A tyrosine stands in a loop of the target, a pentapeptide repeat-containing protein from Actinomycetes, with leucine, glycine and several charged residues nearby. A 93-residue minibinder lays two helices across this site. The structures, like every change in binding described here, come from prediction rather than measurement.

The target sequence is: METFTIRDTRVTLPALDERDLQAASTLETVDDPITYFSYRDQALRLLEIVDSRLHDGLIQEVTTERTHIADVRLSSIEFADCELASLVIVDSRLTRVKFKNCRLLGARFSEVTMEDVVFERCRLDYATFTHVVAKGAVAFVGCSLTEAEFDGSDLSRAAFTENRLAQTAFGPGTYRDTDLRENDLSAISGVVNLRQALLDRHQLADLTGALAHDLDLTFADDLE

The starting binder, which serves as the first lead, is: KKNREEEELVDELIFEALELLDEIKDLLEQLPGLDEEERREFMKEKQQFSHRVNRIRRKARRGDSNPKDLIKELKRFMKEAKEFLEKVQKLPR

Structure prediction before any mutation:
């Protein structure tokens, strides 16, 4: 298996060889898992994956108007160069999943367990992560998380690097050992919730601005 | 009581609202001659729209709000946000 390393965090990635993958015409639920597949170059109104298992697959260059993934087990899956509109992933388990260069505007992850999941160069603006549990390593690398929100989630095994965290909300949750080094934290909200997160000392200056915003402080020189 | 068609319309309007906010963000980031104070002021106004839509999204997720009321809120939001987009589009270079 291939690995990806961010500082102290090691993430096991899918090791997919396109020559071993068979073209799939659908990702629709069947009795057996869909395995060793390639699903690519599709433009769909609705992509719906429910009550199924997908194993060792590449989902590439797929554009949707609505995406619903529910009660699904994804193992060793790569989403590459996809635009998944209105993405909802709910009540699902992701193991060794990579999202690469995907536009996931307003995506909703709810009641999801993640073990070895990487978001690399994704647009996750306005995305919500509610009751997401990092059971293994989870990495956000070079993503835009503008106005994204984490709520009720356990991010203790998550690492963030080189992300745009403009007005990213860290709501109540578990952040012990969450690695936030190598990010600009000056525009986040929810600083008081980041108990025991891992930072570099120089990031304290970032948190000053973030706290001023969280507290809605008034500065005297703005009163003119 | 679940009004399936109305709940689906709520989801569609939310996504349209998010696409509109993304368009406003992109325009504000692309304007080269915007004075720093003006940019800060427009981004603050854009943030107020974002807060409103996020409040609506939370109501929709809880499922205890009347979908017709949410649709009304979203339509008012869309009208006001489109007016803001037009204001941004008219900014000089």
């Amino acid at each position: 298996m291939e690995t990806f390393t961010i500082r102290d965090t090691r993430v096991t990635l899918p090791a997919l060889d396109e020559r071993d993958l068979q073209a799939a015409s659908t990702l629709e639920t069947v009795d057996d898992p869909i395995t060793y597949f390639s699903y690519r170059d599709q433009a769909l109104r609705l992509l719906e994956i429910v009550d199924s298992r997908l194993h060792d697959g590449l989902i590439q260059e797929v554009t949707t108007e609505r995406t619903h993934i529910a009660d699904v087990r994804l193992s060793s899956i790569e989403f590459a160069d996809c635009e998944l509109a209105s993405l909802v992933i709910v009540d699902s388990r992701l193991t060794r999943v990579k999202f690469k260069n995907c536009r996931l505007l307003g995506a909703r992850f709810s009641e999801v367990t993640m073990e070895d999941v990487v978001f690399e160069r994704c647009r996750l603006d306005y995305a919500t992560f509610t009751h997401v549990v990092a059971k293994g390593a989870v990495a956000f690398v070079g993503c835009s998380l503008t106005e994204a929100e984490f709520d009720g989630s356990d991010l203790s095994r998550a690492a963030f690097t080189e992300n745009r965290l403009a007005q990213t909300a860290f709501g109540p949750g578990t952040y012990r050992d969450t690695d936030l080094r190598e990010n600009d934290l000056s525009a986040i909200s929810g600083v008081v919730n980041l108990r025991q997160a891992l930072l570099d000392r120089h990031q304290l200056a970032d948190l000053t601005g973030a706290l001023a915003h969280d507290l809605d402080l008034t500065f005297a020189d703005d009163l003119e | 009581k679940k009004n399936r068609e109305e709940e689906e319309l709520v989801d569609e309007l939310i996504f349209e609202a998010l696409e509109l906010l993304d368009e406003i963000k992109d325009l504000l980031e692309q304007l080269p001659g915007l004075d720093e104070e003006e940019r800060r002021e427009f981004m603050k106004e854009k943030q107020q729209f974002s807060h409103r839509v996020n409040r609506i999204r939370r109501k929709a997720r809880r499922g205890d709000s009347n979908p017709k009321d949410l649709i009304k809120e979203l339509k008012r939001f869309m009208k006001e946000a489109k007016e803001f987009l037009e204001k941004v589009q008219k900014l000089p270079r």

## Mutant 1: K46Y

K46, on the binder's second helix, forms a hydrogen bond with that tyrosine, Y126, and a salt bridge with the target's E147. With the swap K46Y, predicted binding is much weaker, and the mutant is dropped. No reliable pose emerges, so its contacts cannot be read. Tyrosine probably suffers from lacking both the positive charge that complements E147 and the flexibility of lysine.

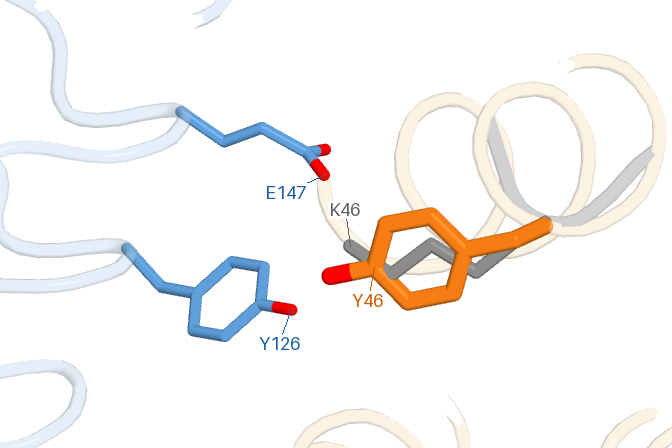
K46Y, overlaid on the earlier design's pose near target Y126 and E147, with the old side chain in gray, the new one in orange and target residues in blue. In every panel, a dashed line is a polar contact in that particular model; the description keeps to bonds found in a majority of the models.

## Mutant 2: L18Y

On the first helix, the binder's L18 rests against target Y126. The L18Y mutant comes out behind the current lead in the prediction and is not kept. Its placement on the target is uncertain. A rigid ring with a polar tip may fit poorly in the space that leucine occupies.

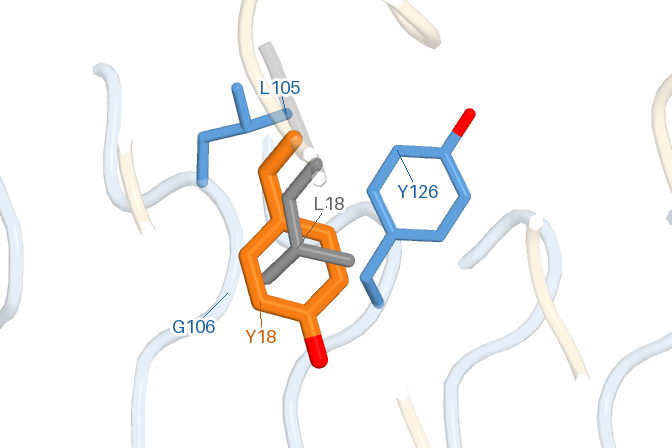
L18Y, shown with target L105, G106 and Y126.

## Mutant 3: E19W

The neighboring binder residue, E19, pairs with the target's R103 and lies against its L105. E19W is predicted to bind more weakly, so the glutamate stays. Again the model finds no dependable pose. Tryptophan removes a charge and adds considerable bulk, and this mutant alone cannot separate those effects.

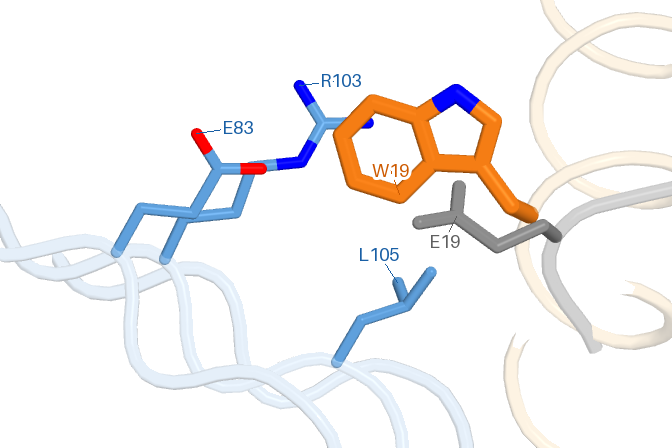
E19W, shown with target E83, R103 and L105.

## Mutant 4: R57K

From the second helix, R57 donates hydrogen bonds to the backbone of target G106 and Y126. The conservative swap R57K is expected to hurt, and it is set aside. Lysine reaches the Y126 backbone but misses G106. The target's R108 also loses contact with binder R61, while gaining a salt bridge to binder D11. Since the charge is unchanged, the likely difference is arginine's broad guanidinium group, which spans neighboring acceptors more easily than a single amine.

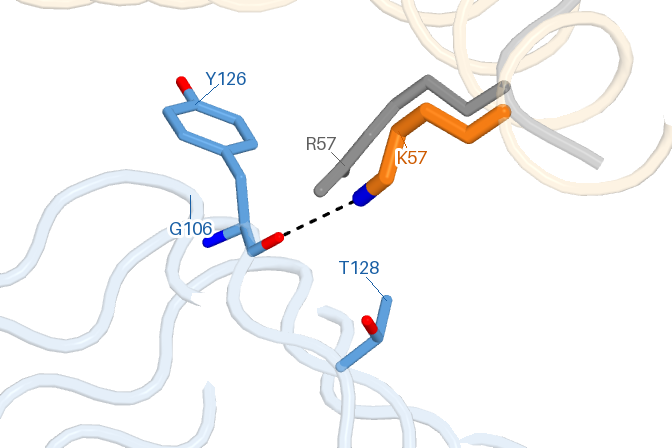
R57K, shown with target G106, Y126 and T128.

## Mutant 5: Q47T

Q47, also on the second helix, leans against the target's Q167. Q47T leaves predicted binding about the same, and the current lead stands. Threonine keeps the contact and adds a hydrogen bond to Q167, while binder K25 comes near the similarly charged target R123. The new bond may simply replace one with water, bringing little net benefit.

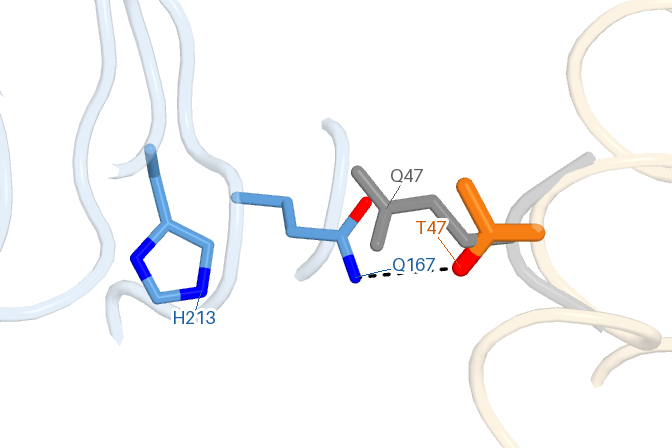
Q47T, shown with target Q167 and H213.

## Mutant 6: E19S

E19S puts a small, neutral side chain in place of the binder glutamate that touches target R103 and L105. The mutant draws level with the current lead in the prediction and is not adopted. Serine gives up the salt bridge and only grazes L105. The pairing with R103 therefore looks dispensable, which suggests that tryptophan's difficulty is more one of size than of lost charge.

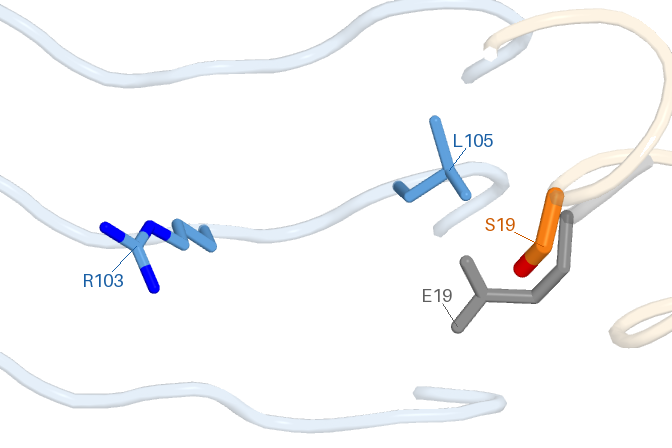
E19S, shown with target R103 and L105.

## Mutant 7: S50R

S50, on the binder's second helix, forms a hydrogen bond with target E147. With S50R, the design falls far behind in the prediction and is discarded. There is no trustworthy pose to inspect. Although arginine could in principle pair with E147, the helix probably passes too close to the target here to accommodate so long a side chain.

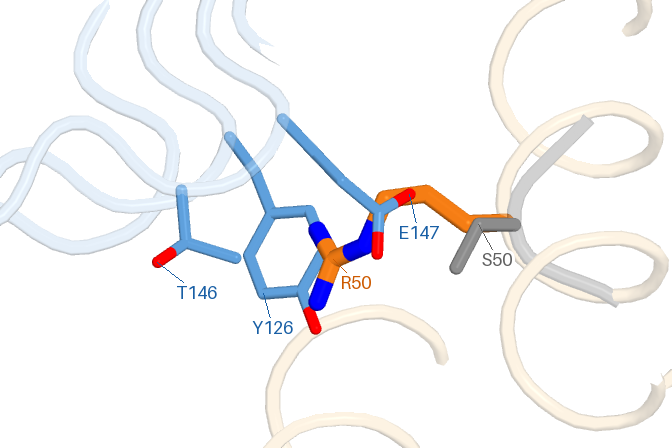
S50R, overlaid on the earlier design's pose near target Y126, T146 and E147.

## Mutant 8: F15L

The ring of F15, on the first helix, covers the target's A85, S86 and L105. Predicted binding is weaker for F15L, and phenylalanine is retained. Leucine touches only A85, and the binder's E12 now lies near another acid, target E65. Reduced coverage may contribute, although these contacts do not establish that side-chain size is the cause.

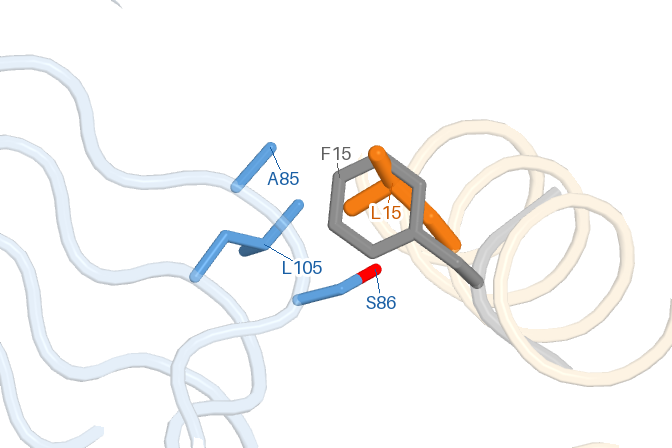
F15L, shown with target A85, S86 and L105.

## Mutant 9: E19D

E19D shortens the binder's acid beside target R103 and L105 by one carbon. This swap is expected to hurt and is not carried forward. Aspartate keeps the salt bridge but loses L105, which binder L18 now touches. The target's R123 gains a salt bridge with binder D26 and a like-charged neighbor in binder K25. Serine also largely gives up L105 at no apparent cost, so the contacts do not explain the result. Aspartate's low helix propensity, or a charge held close to the nonpolar L105, may be responsible.

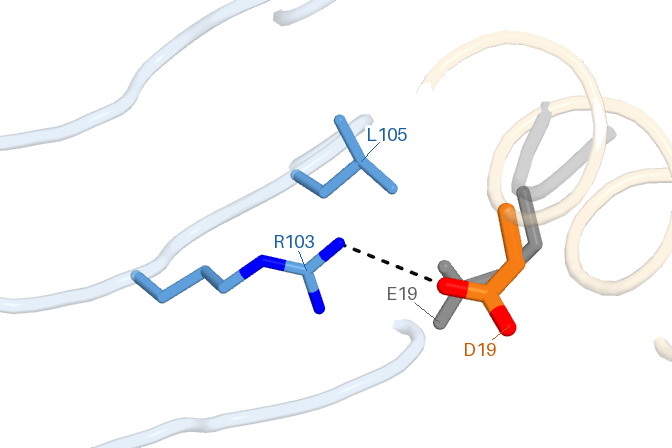
E19D, shown with target R103 and L105.

## Mutant 10: D22L

D22, on the binder's first helix, sits close to the target's D125, placing like charges side by side. D22L is predicted to bind more tightly and becomes the current lead. Leucine nestles against target L105, D125 and Y126, and the binder's L18 extends its contact to L105. Farther away, binder E8 pairs with target R45, and binder E12 approaches target E65. The swap probably both removes a repulsion and enlarges the nonpolar patch around Y126.

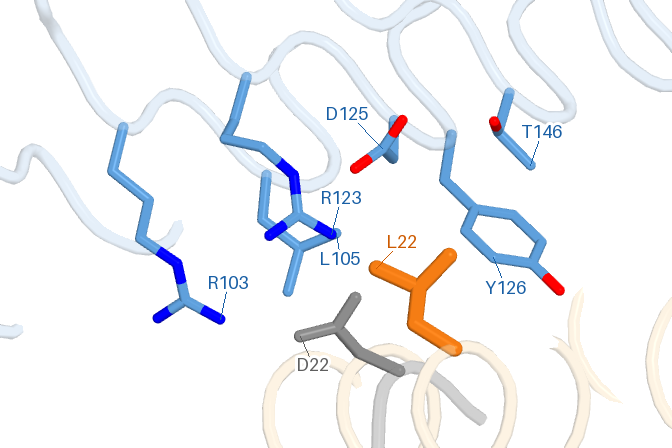
D22L, shown with target residues including L105, D125 and Y126.

## Mutant 11: L18T

In the current lead, binder L18 touches both L105 and Y126 of the target. Predicted binding is far weaker with L18T, so leucine remains. The mutant cannot be placed with confidence. Threonine is shorter, more polar and less suited to a helix, and it probably leaves the patch underfilled. Taken with L18Y, this suggests a need for a nonpolar side chain of about leucine's size.

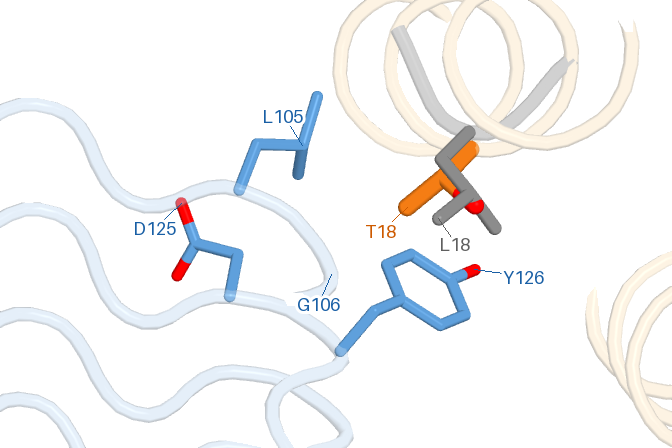
L18T, overlaid on the earlier design's pose near target L105, G106, D125 and Y126.

## Mutant 12: N54K

N54, on the second helix, makes only glancing contact with target Y126. N54K comes out far ahead in the prediction and takes over as the current lead, carrying D22L with it. The lysine lies along the target's Y126 and E149, forms salt bridges with E147 and E149, and donates a hydrogen bond to the E147 backbone. Its hydrocarbon stem suits the aromatic ring and its charged tip suits the acids, which plausibly explains the large gain. Elsewhere, binder R61 gains a hydrogen bond to target T128, while binder E8 releases target R45 and binder R57 releases target G106.

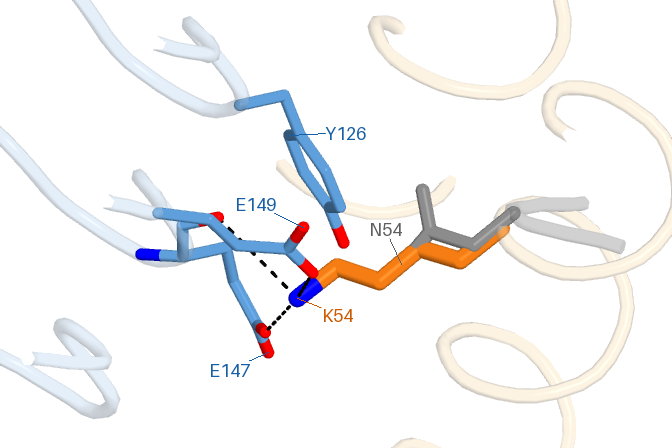
N54K, shown with target Y126, E147 and E149.

## Mutant 13: K44R

K44 lies on the binder's second helix without any lasting contact with the target. K44R makes no appreciable difference to predicted binding, and the current lead is unchanged. Arginine finds no steady partner either, as might be expected of a swap that preserves charge away from the interface.

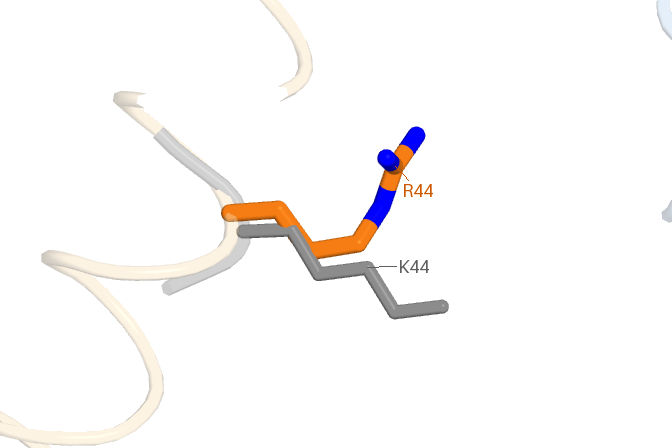
K44R, with no target residue near enough to be drawn.

## Mutant 14: K25Y

On the first helix, K25 touches target T146 and sits near the positive charge of target R164. The prediction rates K25Y about even with the current lead, so it is not taken up. Tyrosine spreads over T146, R164 and A166, while binder D26 pairs with R164 and binder Q47 bonds to target Q167. However, the binder's L22 loses touch with target L105 and Y126. Gains at the edge may be offset by looser packing at the center.

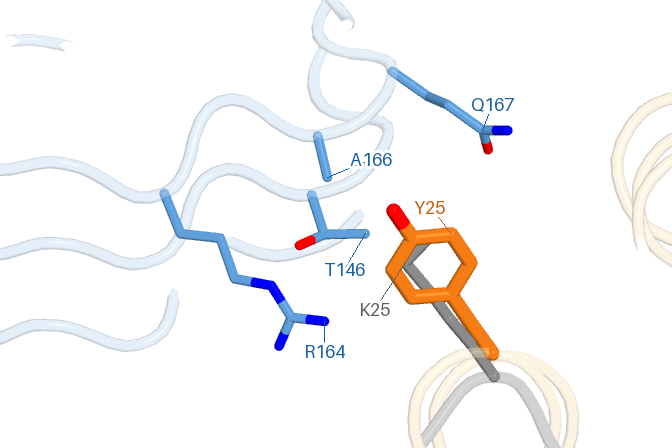
K25Y, shown with target T146, R164, A166 and Q167.

## Mutant 15: F15V

In the current lead, binder F15 rests on target A85 and L105. F15V is predicted to bind about as well, and it is not adopted. Valine touches only target S86, and binder L22 loses its contact with L105. The contacts do not explain why valine is tolerated when the larger leucine is not, though the two are tested in different leads. Covering this surface is apparently not essential once L22 and K54 are present.

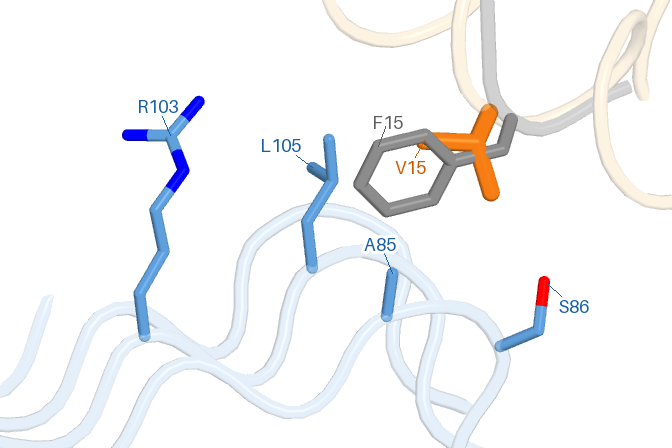
F15V, shown with target A85, S86, R103 and L105.

## What the target asks of a binder

The best design overall combines D22L and N54K. It has a confidently modelled interface and is predicted to bind far more tightly than the starting binder.

Its sequence is: KKNREEEELVDELIFEALELLLEIKDLLEQLPGLDEEERREFMKEKQQFSHRVKRIRRKARRGDSNPKDLIKELKRFMKEAKEFLEKVQKLPR

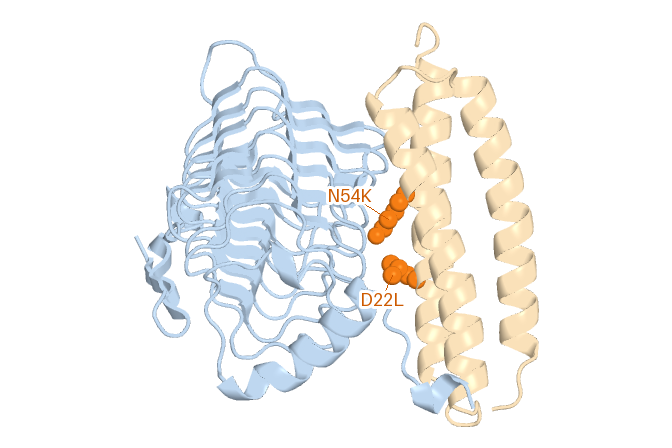
The final complex, with the target in pale blue, the binder in pale orange and the side chains changed by D22L and N54K as orange spheres.

The predictions favor a binder that surrounds the target's Y126 with nonpolar contacts on one side and polar ones on the other. On the first helix, leucines at binder positions 18 and 22 cover target L105 and Y126. On the second, lysines at 46 and especially 54 meet the target's acidic patch of E147 and E149. A small hydrogen-bonding residue suits position 50, and arginine is preferred to lysine at 57, facing the target's backbone.

Binder positions 25, 44 and 47 accept the swaps tried without a predicted gain, while 15 and 19 tolerate only some replacements. The predictions argue against an acid beside target D125, tyrosine or threonine at binder position 18, tyrosine at 46, a long side chain at 50, tryptophan or aspartate at 19, and leucine at 15, at least in the starting binder.